# Walking an antibody across the Spo0A C-terminal domain

Target, Spo0A C-terminal domain-containing protein from Mediterraneibacter (its residues carry no prefix below): MKELDQLMRNVHFSKRYQGYRYLRRCIMLAAEDEERLTMLVKGIYWQVAEEYHQPPCVVERNIRTMRDRAWAKGGKEALEQLTGMSYPWPPSVGELIEIFLEQVKDDESDKSK

Starting antibody, heavy chain (H:) and light chain (L:), each numbered sequentially: VH: DVQLQESGPSLVKPSQTLSLTCSVTGDSISSGSWSWIRKFPGNRLEYMGFVPDPEDLYYNPSLKSRISITRDTSKNQYYLDLNSVTTEDTATYYCANSSLDYWGQGTLVTVSA VL: DIVLTQSPATLSVTPGNSVSLSCRASQSVDSVLHWYQQKSHESPRLLIKYATTLLSGIPSRFSGSGSGTDFTLSINSVETEDFGMYFCQQALELPLTFGGGTKLEIK

The predicted pose of the binder on its target:
């Protein structure tokens, strides 16, 4: 919980956007159910859309809005530092879910040792 | 127990602005997204747009610069303004929440000289 | 915009018989396809969301199927209260779009 919030804030994602809580919930669902990554982005944010009484396209759009604002304010460099990868353009919503899920899994694997 | 109610004129002259109000009870409009939809004679439905939490307004590109959707959170109301109307804008106008599971009763607006 | 084409435009049926209503999308909407009923002088009523999920309070004689581009709303043993307009609606992309509707009427 706090670790995911810390990761998201480190890349300049702001809680002022509705997309923050949508993306956070998507990542939590993905971490709880590995099969969702296979049936993937649509199954995950469709469930988040139901939880928040929004159309799926609005959930995705709100996450993109937050992403784009963060990207303009140093989020690109912060994400590259977090992952060690180069991103010539902002990752898709699905890619963001995967990126943060991998960071959360790495932390959990370290703790289980 | 969310209820939406449209109000405004039933007759508007061509070239004028069509202005409607949606009054919402049972939920606060300060969270979520709130929509306008219209139904033309002949049963064609058109999604017009939504007004969000602060950062994320949406208008159907088919309406471009003619449409404005605004809100007043202190009155728990949101509004539709459609500029430069023609007889082709004659329709029943509905307000609805963004997931379109709560609708107002609709109000017929006729554009006629 | 994603175009939804409903067929037939009008469907006449004797109560007690079963019917199927078609909705075809111009491109895949995955399963993000909803069905509404609208009776005269009423607002639309959501029946089914995500192609197959029946809302609480909707009679079990209604069911939905399909994914991708081809979707079906089925009414088993139509009752007199079922007559009216039926619309499909996609929520995969903005703008949200609706089908042209199928009028279900008594034969």

Every structure, gain, loss and tie described here is a computational estimate, not a laboratory measurement.

## H:Phe50Trp, H:Asp56Gly and H:Leu57Met

This variant changes three CDR-H2 residues together, H:Phe50Trp, H:Asp56Gly and H:Leu57Met, and it underperforms the starting design in silico. The start remains the incumbent. There, H:Phe50 lies against Val58, the backbones of H:Asp56 and H:Leu57 each hydrogen-bond to Arg61, and H:Asp56 also touches Asn62. The model gives no reliable placement for the variant, so its new contacts cannot be read. Glycine has no side chain to offer Asn62, which may contribute, but the three mutations cannot be separated.

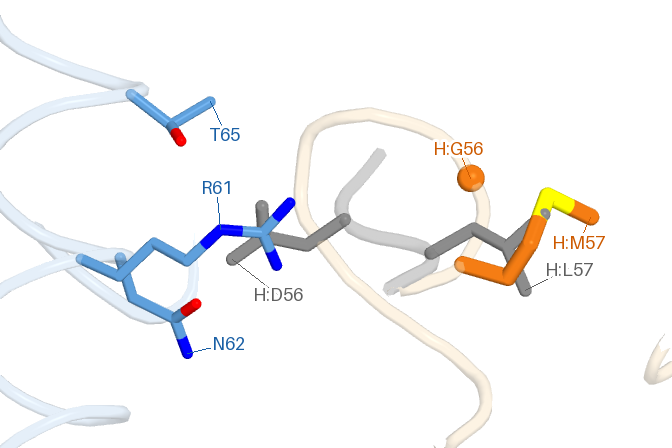
H:Asp56Gly and H:Leu57Met near Arg61, Asn62 and Thr65, with the variant laid onto the earlier design's pose; old side chains are gray, new ones orange and target residues blue. Throughout, dashed lines are the polar contacts of just the one model drawn; the text counts only contacts that most of the models share.

## H:Glu55Arg, L:Leu92Glu and L:Glu93Ile

Here H:Glu55Arg in CDR-H2 joins two CDR-L3 mutations, L:Leu92Glu and L:Glu93Ile. Predicted binding is essentially unchanged, and the incumbent stays. H:Glu55 forms a salt bridge with Arg16 and rests on Tyr17. H:Arg55 still touches both and hydrogen-bonds to the backbone of Arg16, but now sets positive charge near positive charge. L:Leu92 has only a faint contact with Cys57, whereas L:Glu92 gains a salt bridge with Lys42. L:Ile93 meets Cys57 as lightly as L:Glu93 did, and H:Ser98 loses its hydrogen bond to Gln54. The charge gained at one site may offset the charge clash at the other.

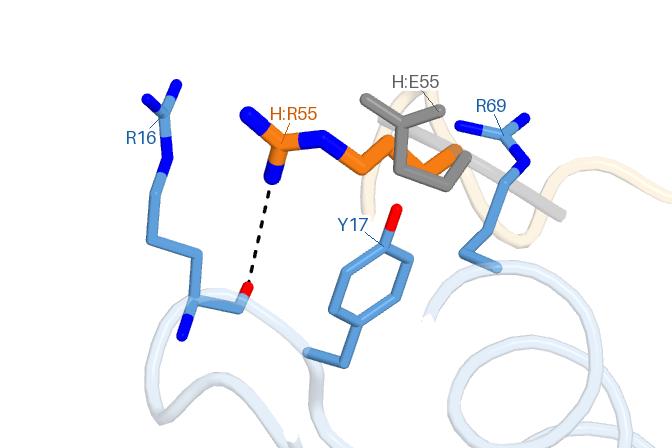
H:Glu55Arg beside Arg16, Tyr17 and Arg69.

## H:Phe50Trp and L:Ser31Asp

H:Phe50Trp returns in CDR-H2, this time with L:Ser31Asp in CDR-L1. The pair scores below the incumbent, which is kept. Before the change, H:Phe50 sits against Val58 and L:Ser31 against Trp46. Afterwards the model cannot place either new side chain dependably. Aspartate's charge is probably a poor match for the aromatic face of Trp46, though the variant does not show which mutation does the harm.

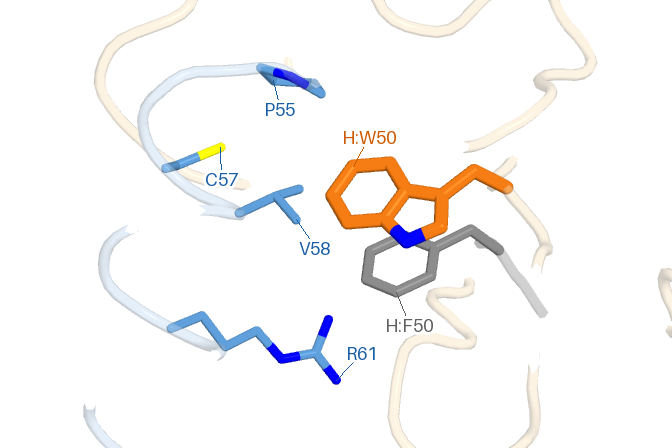
H:Phe50Trp near Pro55, Cys57, Val58 and Arg61.

## L:Tyr50Trp

The only mutation is L:Tyr50Trp, in CDR-L2, and it is expected to reduce affinity, so the incumbent is retained. L:Tyr50 does two jobs: its ring contacts Trp46, Glu50 and Pro56, and it hydrogen-bonds to Glu50. No trustworthy pose emerges for the tryptophan. Since Trp is also large and aromatic, ring character alone seems not to be enough; its greater size, or the loss of tyrosine's hydroxyl, may matter.

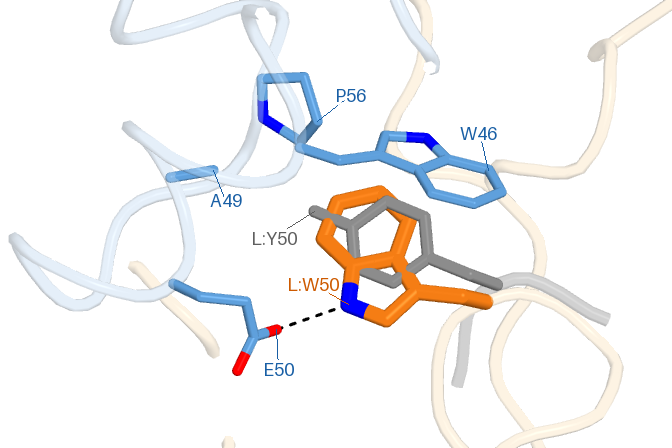
L:Tyr50Trp among Trp46, Ala49, Glu50 and Pro56.

## L:Ala91Ser

L:Ala91Ser is a small change in CDR-L3, and the modelled interface neither improves nor deteriorates appreciably. The incumbent is not replaced. The backbone-to-backbone hydrogen bond between this position and Cys57 survives, and L:Ser91 adds a contact with Pro55. Elsewhere, H:Glu55 no longer rests on Tyr17. Serine is nearly as small as alanine, which probably explains why the site tolerates it.

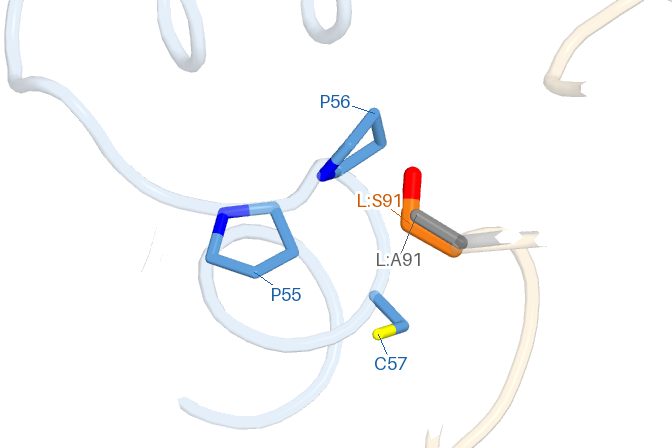
L:Ala91Ser near Pro55, Pro56 and Cys57.

## H:Asp56Glu and L:Ser31Phe

This variant pairs H:Asp56Glu in CDR-H2 with L:Ser31Phe in CDR-L1. It outperforms the start in silico and becomes the new incumbent, so both mutations are carried forward. The backbone hydrogen bond from H:56 to Arg61 is kept. The longer H:Glu56 side chain gives up its contact with Asn62 but hydrogen-bonds to the backbone of Gln18. L:Phe31 still lies against Trp46, as serine did, and likely offers it a larger, aromatic surface. The two mutations were not tested apart, so the credit is shared.

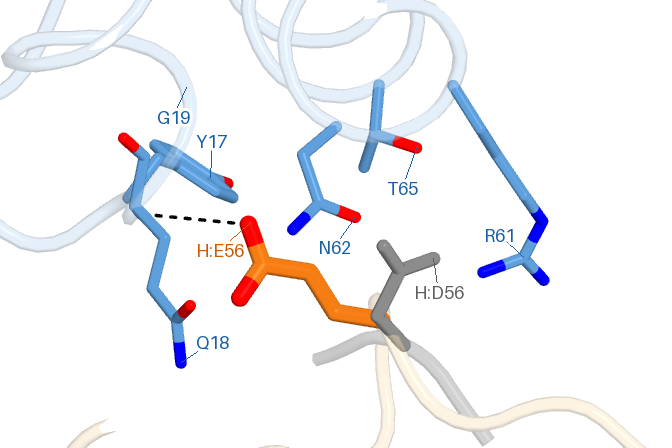
H:Asp56Glu near Tyr17, Gln18, Gly19, Arg61, Asn62 and Thr65.

## L:Tyr50Arg and L:Leu92Arg

Two arginines enter the light chain, L:Tyr50Arg in CDR-L2 and L:Leu92Arg in CDR-L3. Predicted binding is much weaker, and the incumbent holds. L:Tyr50 had been touching Trp46, Glu50 and Pro56 while hydrogen-bonding to Glu50; L:Leu92 had only a slight contact with Cys57. Neither arginine receives a dependable placement. One could hope for a new salt bridge with Glu50, but any such gain evidently does not rescue the variant. Positive charge near Lys42 may be part of the problem.

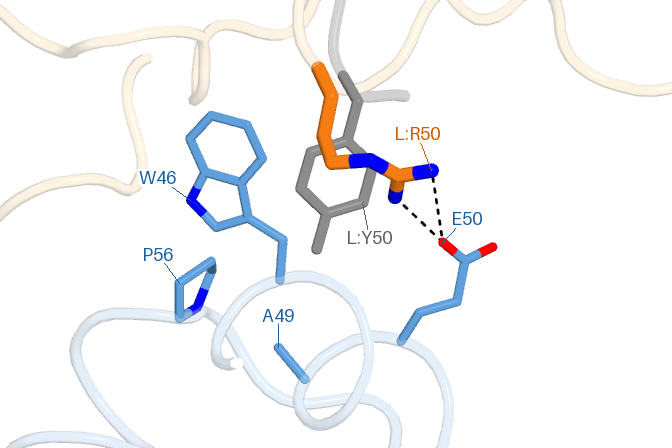
L:Tyr50Arg among Trp46, Ala49, Glu50 and Pro56.

## H:Gly32Tyr

H:Gly32Tyr, a lone mutation in CDR-H1, scores below the incumbent and is not carried forward. Glycine here only grazes Gln18 and Gln54. The tyrosine, despite its size, holds no lasting contact with the target at all. A bulky ring is probably hard to accommodate where a residue with no side chain fitted.

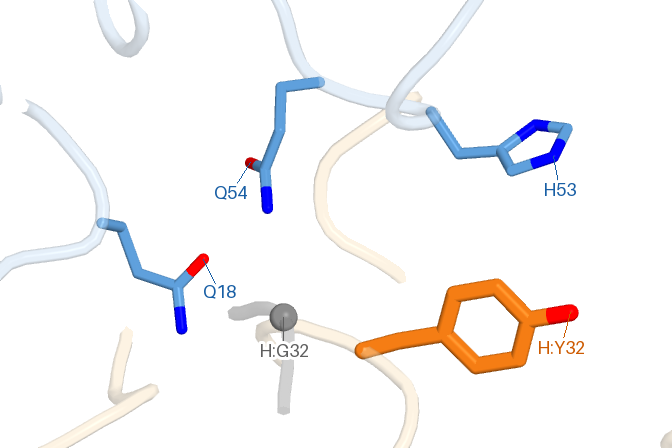
H:Gly32Tyr near Gln18, His53 and Gln54.

## H:Ser31Tyr, H:Gly32Phe and L:Glu93Asn

Two aromatic residues go into CDR-H1, H:Ser31Tyr and H:Gly32Phe, alongside L:Glu93Asn in CDR-L3. The modelled interface deteriorates, leaving the incumbent in place. None of the three original residues contributes much: H:Ser31 has no lasting target contact, H:Gly32 brushes Gln18 and Gln54, and L:Glu93 brushes Cys57. The new side chains have no reliable pose. Added bulk in CDR-H1 again looks like the likelier burden, but the combination cannot prove it.

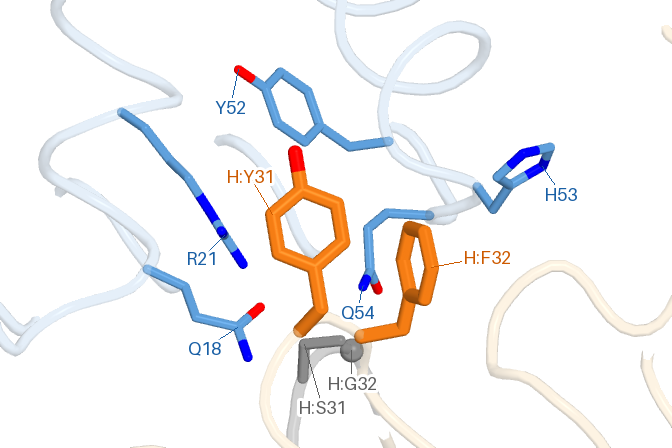
H:Ser31Tyr and H:Gly32Phe near Gln18, Arg21, Tyr52, His53 and Gln54.

## H:Tyr58His and L:Leu94Ile

H:Tyr58His in CDR-H2 is combined with L:Leu94Ile in CDR-L3, and the result falls far below the incumbent, which stays. H:Tyr58 lies against Arg61, while L:Leu94 covers Cys57 and Val58. The model settles on no clear position for either replacement. Histidine is a smaller ring than tyrosine and may cover Arg61 less well. Leucine to isoleucine is a subtle change of shape, and the contacts alone do not explain so large a drop.

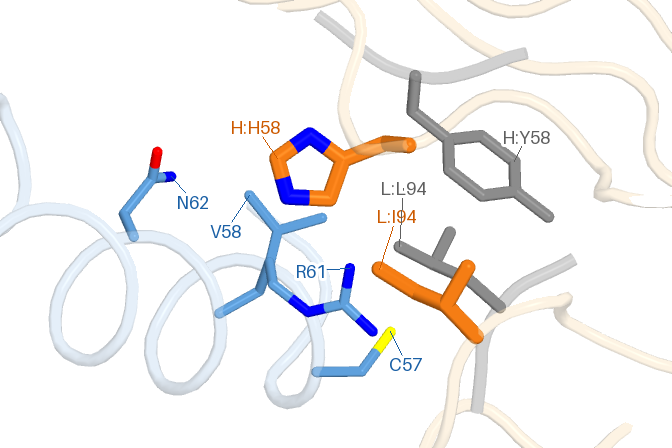
H:Tyr58His and L:Leu94Ile near Cys57, Val58, Arg61 and Asn62.

## H:Ser98Asn, H:Ser99Ala and L:Asp30Glu

Three mutations arrive together: H:Ser98Asn and H:Ser99Ala in CDR-H3, and L:Asp30Glu in CDR-L1. This variant is expected to enhance affinity by a wide margin and becomes the incumbent, carrying all three forward. H:Ser98 hydrogen-bonds to Gln54 and to the backbone of His53; H:Asn98 keeps the Gln54 bond, loses the other and gains contact with Pro55. H:Ser99 had only light contacts with His53, Gln54 and Pro55, whereas H:Ala99 sits firmly against His53. L:Asp30 grazed Lys42; the longer L:Glu30 reaches Val41. H:Glu56 also regains contact with Asn62. Better contact across several sites may explain the gain, but no single mutation can claim it.

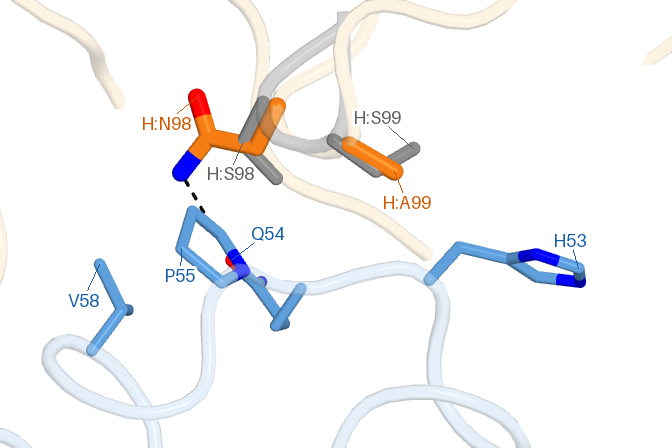
H:Ser98Asn and H:Ser99Ala near His53, Gln54, Pro55 and Val58.

## L:Leu94Asn

Tested alone, L:Leu94Asn in CDR-L3 leaves predicted binding far weaker, and the incumbent remains. L:Leu94 rests on Cys57 and Val58. L:Asn94 makes only faint contact with those two and with Arg61, and H:Glu56 loses its contact with Asn62. The likely reason is polarity: asparagine is a poor substitute for a greasy side chain facing Val58.

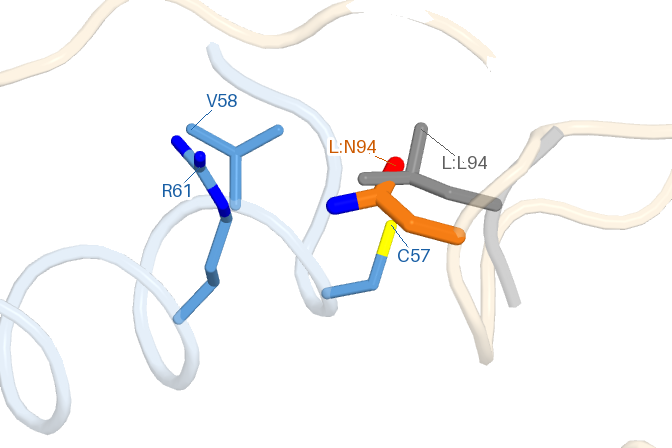
L:Leu94Asn near Cys57, Val58 and Arg61.

## H:Phe50Pro, H:Tyr58Gly and L:Ala91Leu

This variant combines H:Phe50Pro and H:Tyr58Gly in CDR-H2 with L:Ala91Leu in CDR-L3. It scores far below the incumbent and is dropped. The old residues place H:Phe50 on Val58, H:Tyr58 on Arg61, and L:Ala91 lightly beside Pro55, Pro56 and Cys57. No confident reading of the new contacts is possible. Two aromatic side chains disappear at once, which plausibly costs contact area; the share due to L:Leu91 is unknown.

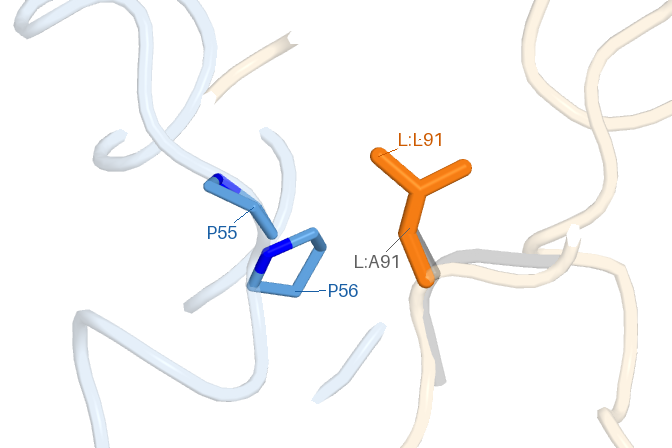
L:Ala91Leu beside Pro55 and Pro56.

## H:Tyr58Leu, H:Ala99Gln and L:Phe31Tyr

The mutations are H:Tyr58Leu in CDR-H2, H:Ala99Gln in CDR-H3 and L:Phe31Tyr in CDR-L1. Together they greatly weaken predicted binding, so the incumbent stands. H:Leu58 still touches Arg61 and H:Gln99 still touches His53, but L:Tyr31 loses the contacts L:Phe31 had with Lys42 and Trp46. H:Glu55 exchanges a hydrogen bond to Tyr17 and a salt bridge with Arg69 for contact with Thr65, and H:Glu56 loses its hydrogen bond to the backbone of Gln18. L:Ala91 regains its backbone bond with Cys57, and L:Leu94 reaches Arg61. The lost polar and aromatic contacts probably outweigh these gains.

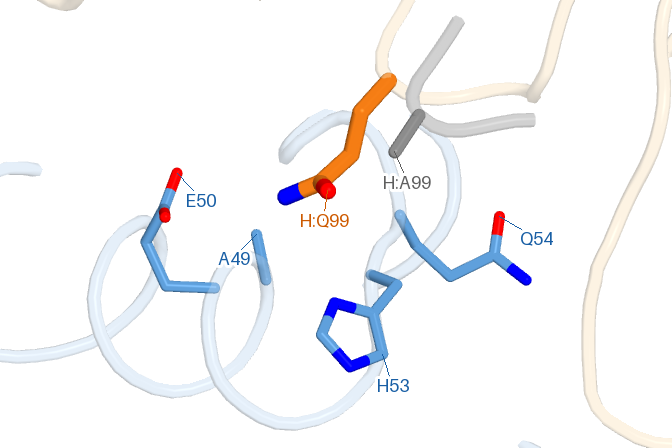
H:Ala99Gln near Ala49, Glu50, His53 and Gln54.

## L:Leu92Phe

L:Leu92Phe is a single mutation in CDR-L3. It scores above the incumbent and takes its place. Both the old leucine and the new phenylalanine lie against Val41, so the partner does not change. Phenylalanine is larger and still nonpolar, and probably covers the valine more fully.

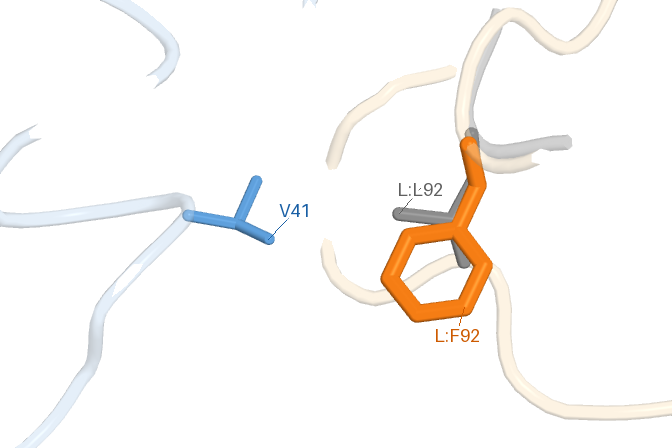
L:Leu92Phe against Val41.

## The resulting design

The last incumbent is the overall best, predicted to bind far more strongly than the start. It combines H:Asp56Glu, H:Ser98Asn, H:Ser99Ala, L:Asp30Glu, L:Ser31Phe and L:Leu92Phe. Confidence in its modelled interface is only moderate.

Final antibody: VH: DVQLQESGPSLVKPSQTLSLTCSVTGDSISSGSWSWIRKFPGNRLEYMGFVPDPEELYYNPSLKSRISITRDTSKNQYYLDLNSVTTEDTATYYCANNALDYWGQGTLVTVSA VL: DIVLTQSPATLSVTPGNSVSLSCRASQSVEFVLHWYQQKSHESPRLLIKYATTLLSGIPSRFSGSGSGTDFTLSINSVETEDFGMYFCQQAFELPLTFGGGTKLEIK

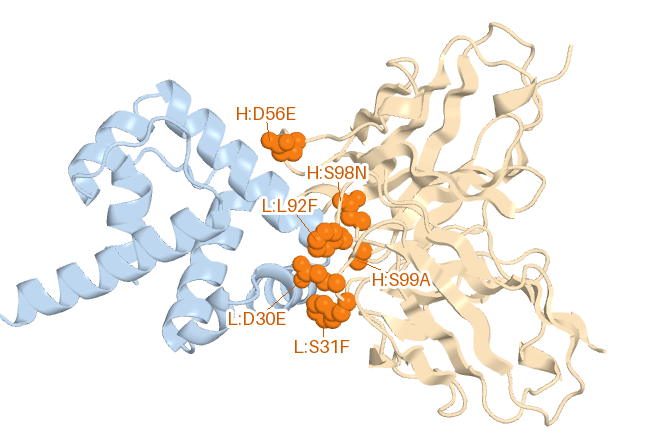
The whole final complex, with the target pale blue, the binder pale orange, and side chains that differ from the start shown as orange spheres.

## What this target wants from a binder

The predictions favor a nonpolar, partly aromatic light-chain surface. L:Leu94 should stay greasy against Cys57 and Val58: asparagine alone is very costly, and even isoleucine appears in a failing pair. At L:92, phenylalanine against Val41 is the clearest single gain, while arginine appears only in a much weaker pair. L:Tyr50 is best left as tyrosine, which combines ring contacts with a hydrogen bond to Glu50. Phenylalanine suits L:31 beside Trp46, though its benefit was never isolated. L:91 accepts serine; leucine there is doubtful.

On the heavy chain, the predictions favor keeping H:Phe50 on Val58 and H:Tyr58 on Arg61, since every variant that replaces either does worse, always alongside other mutations. Glutamate at H:56, asparagine at H:98 and small alanine at H:99 belong to successful combinations, so their separate worth is uncertain. H:Glu55 pairs sensibly with Arg16, but arginine there was tolerated in a mixed variant. H:Gly32 is best kept small, as tyrosine alone weakens the prediction. In general, the predictions advise against bulk in CDR-H1 and polar replacements for the greasy contacts around Val58.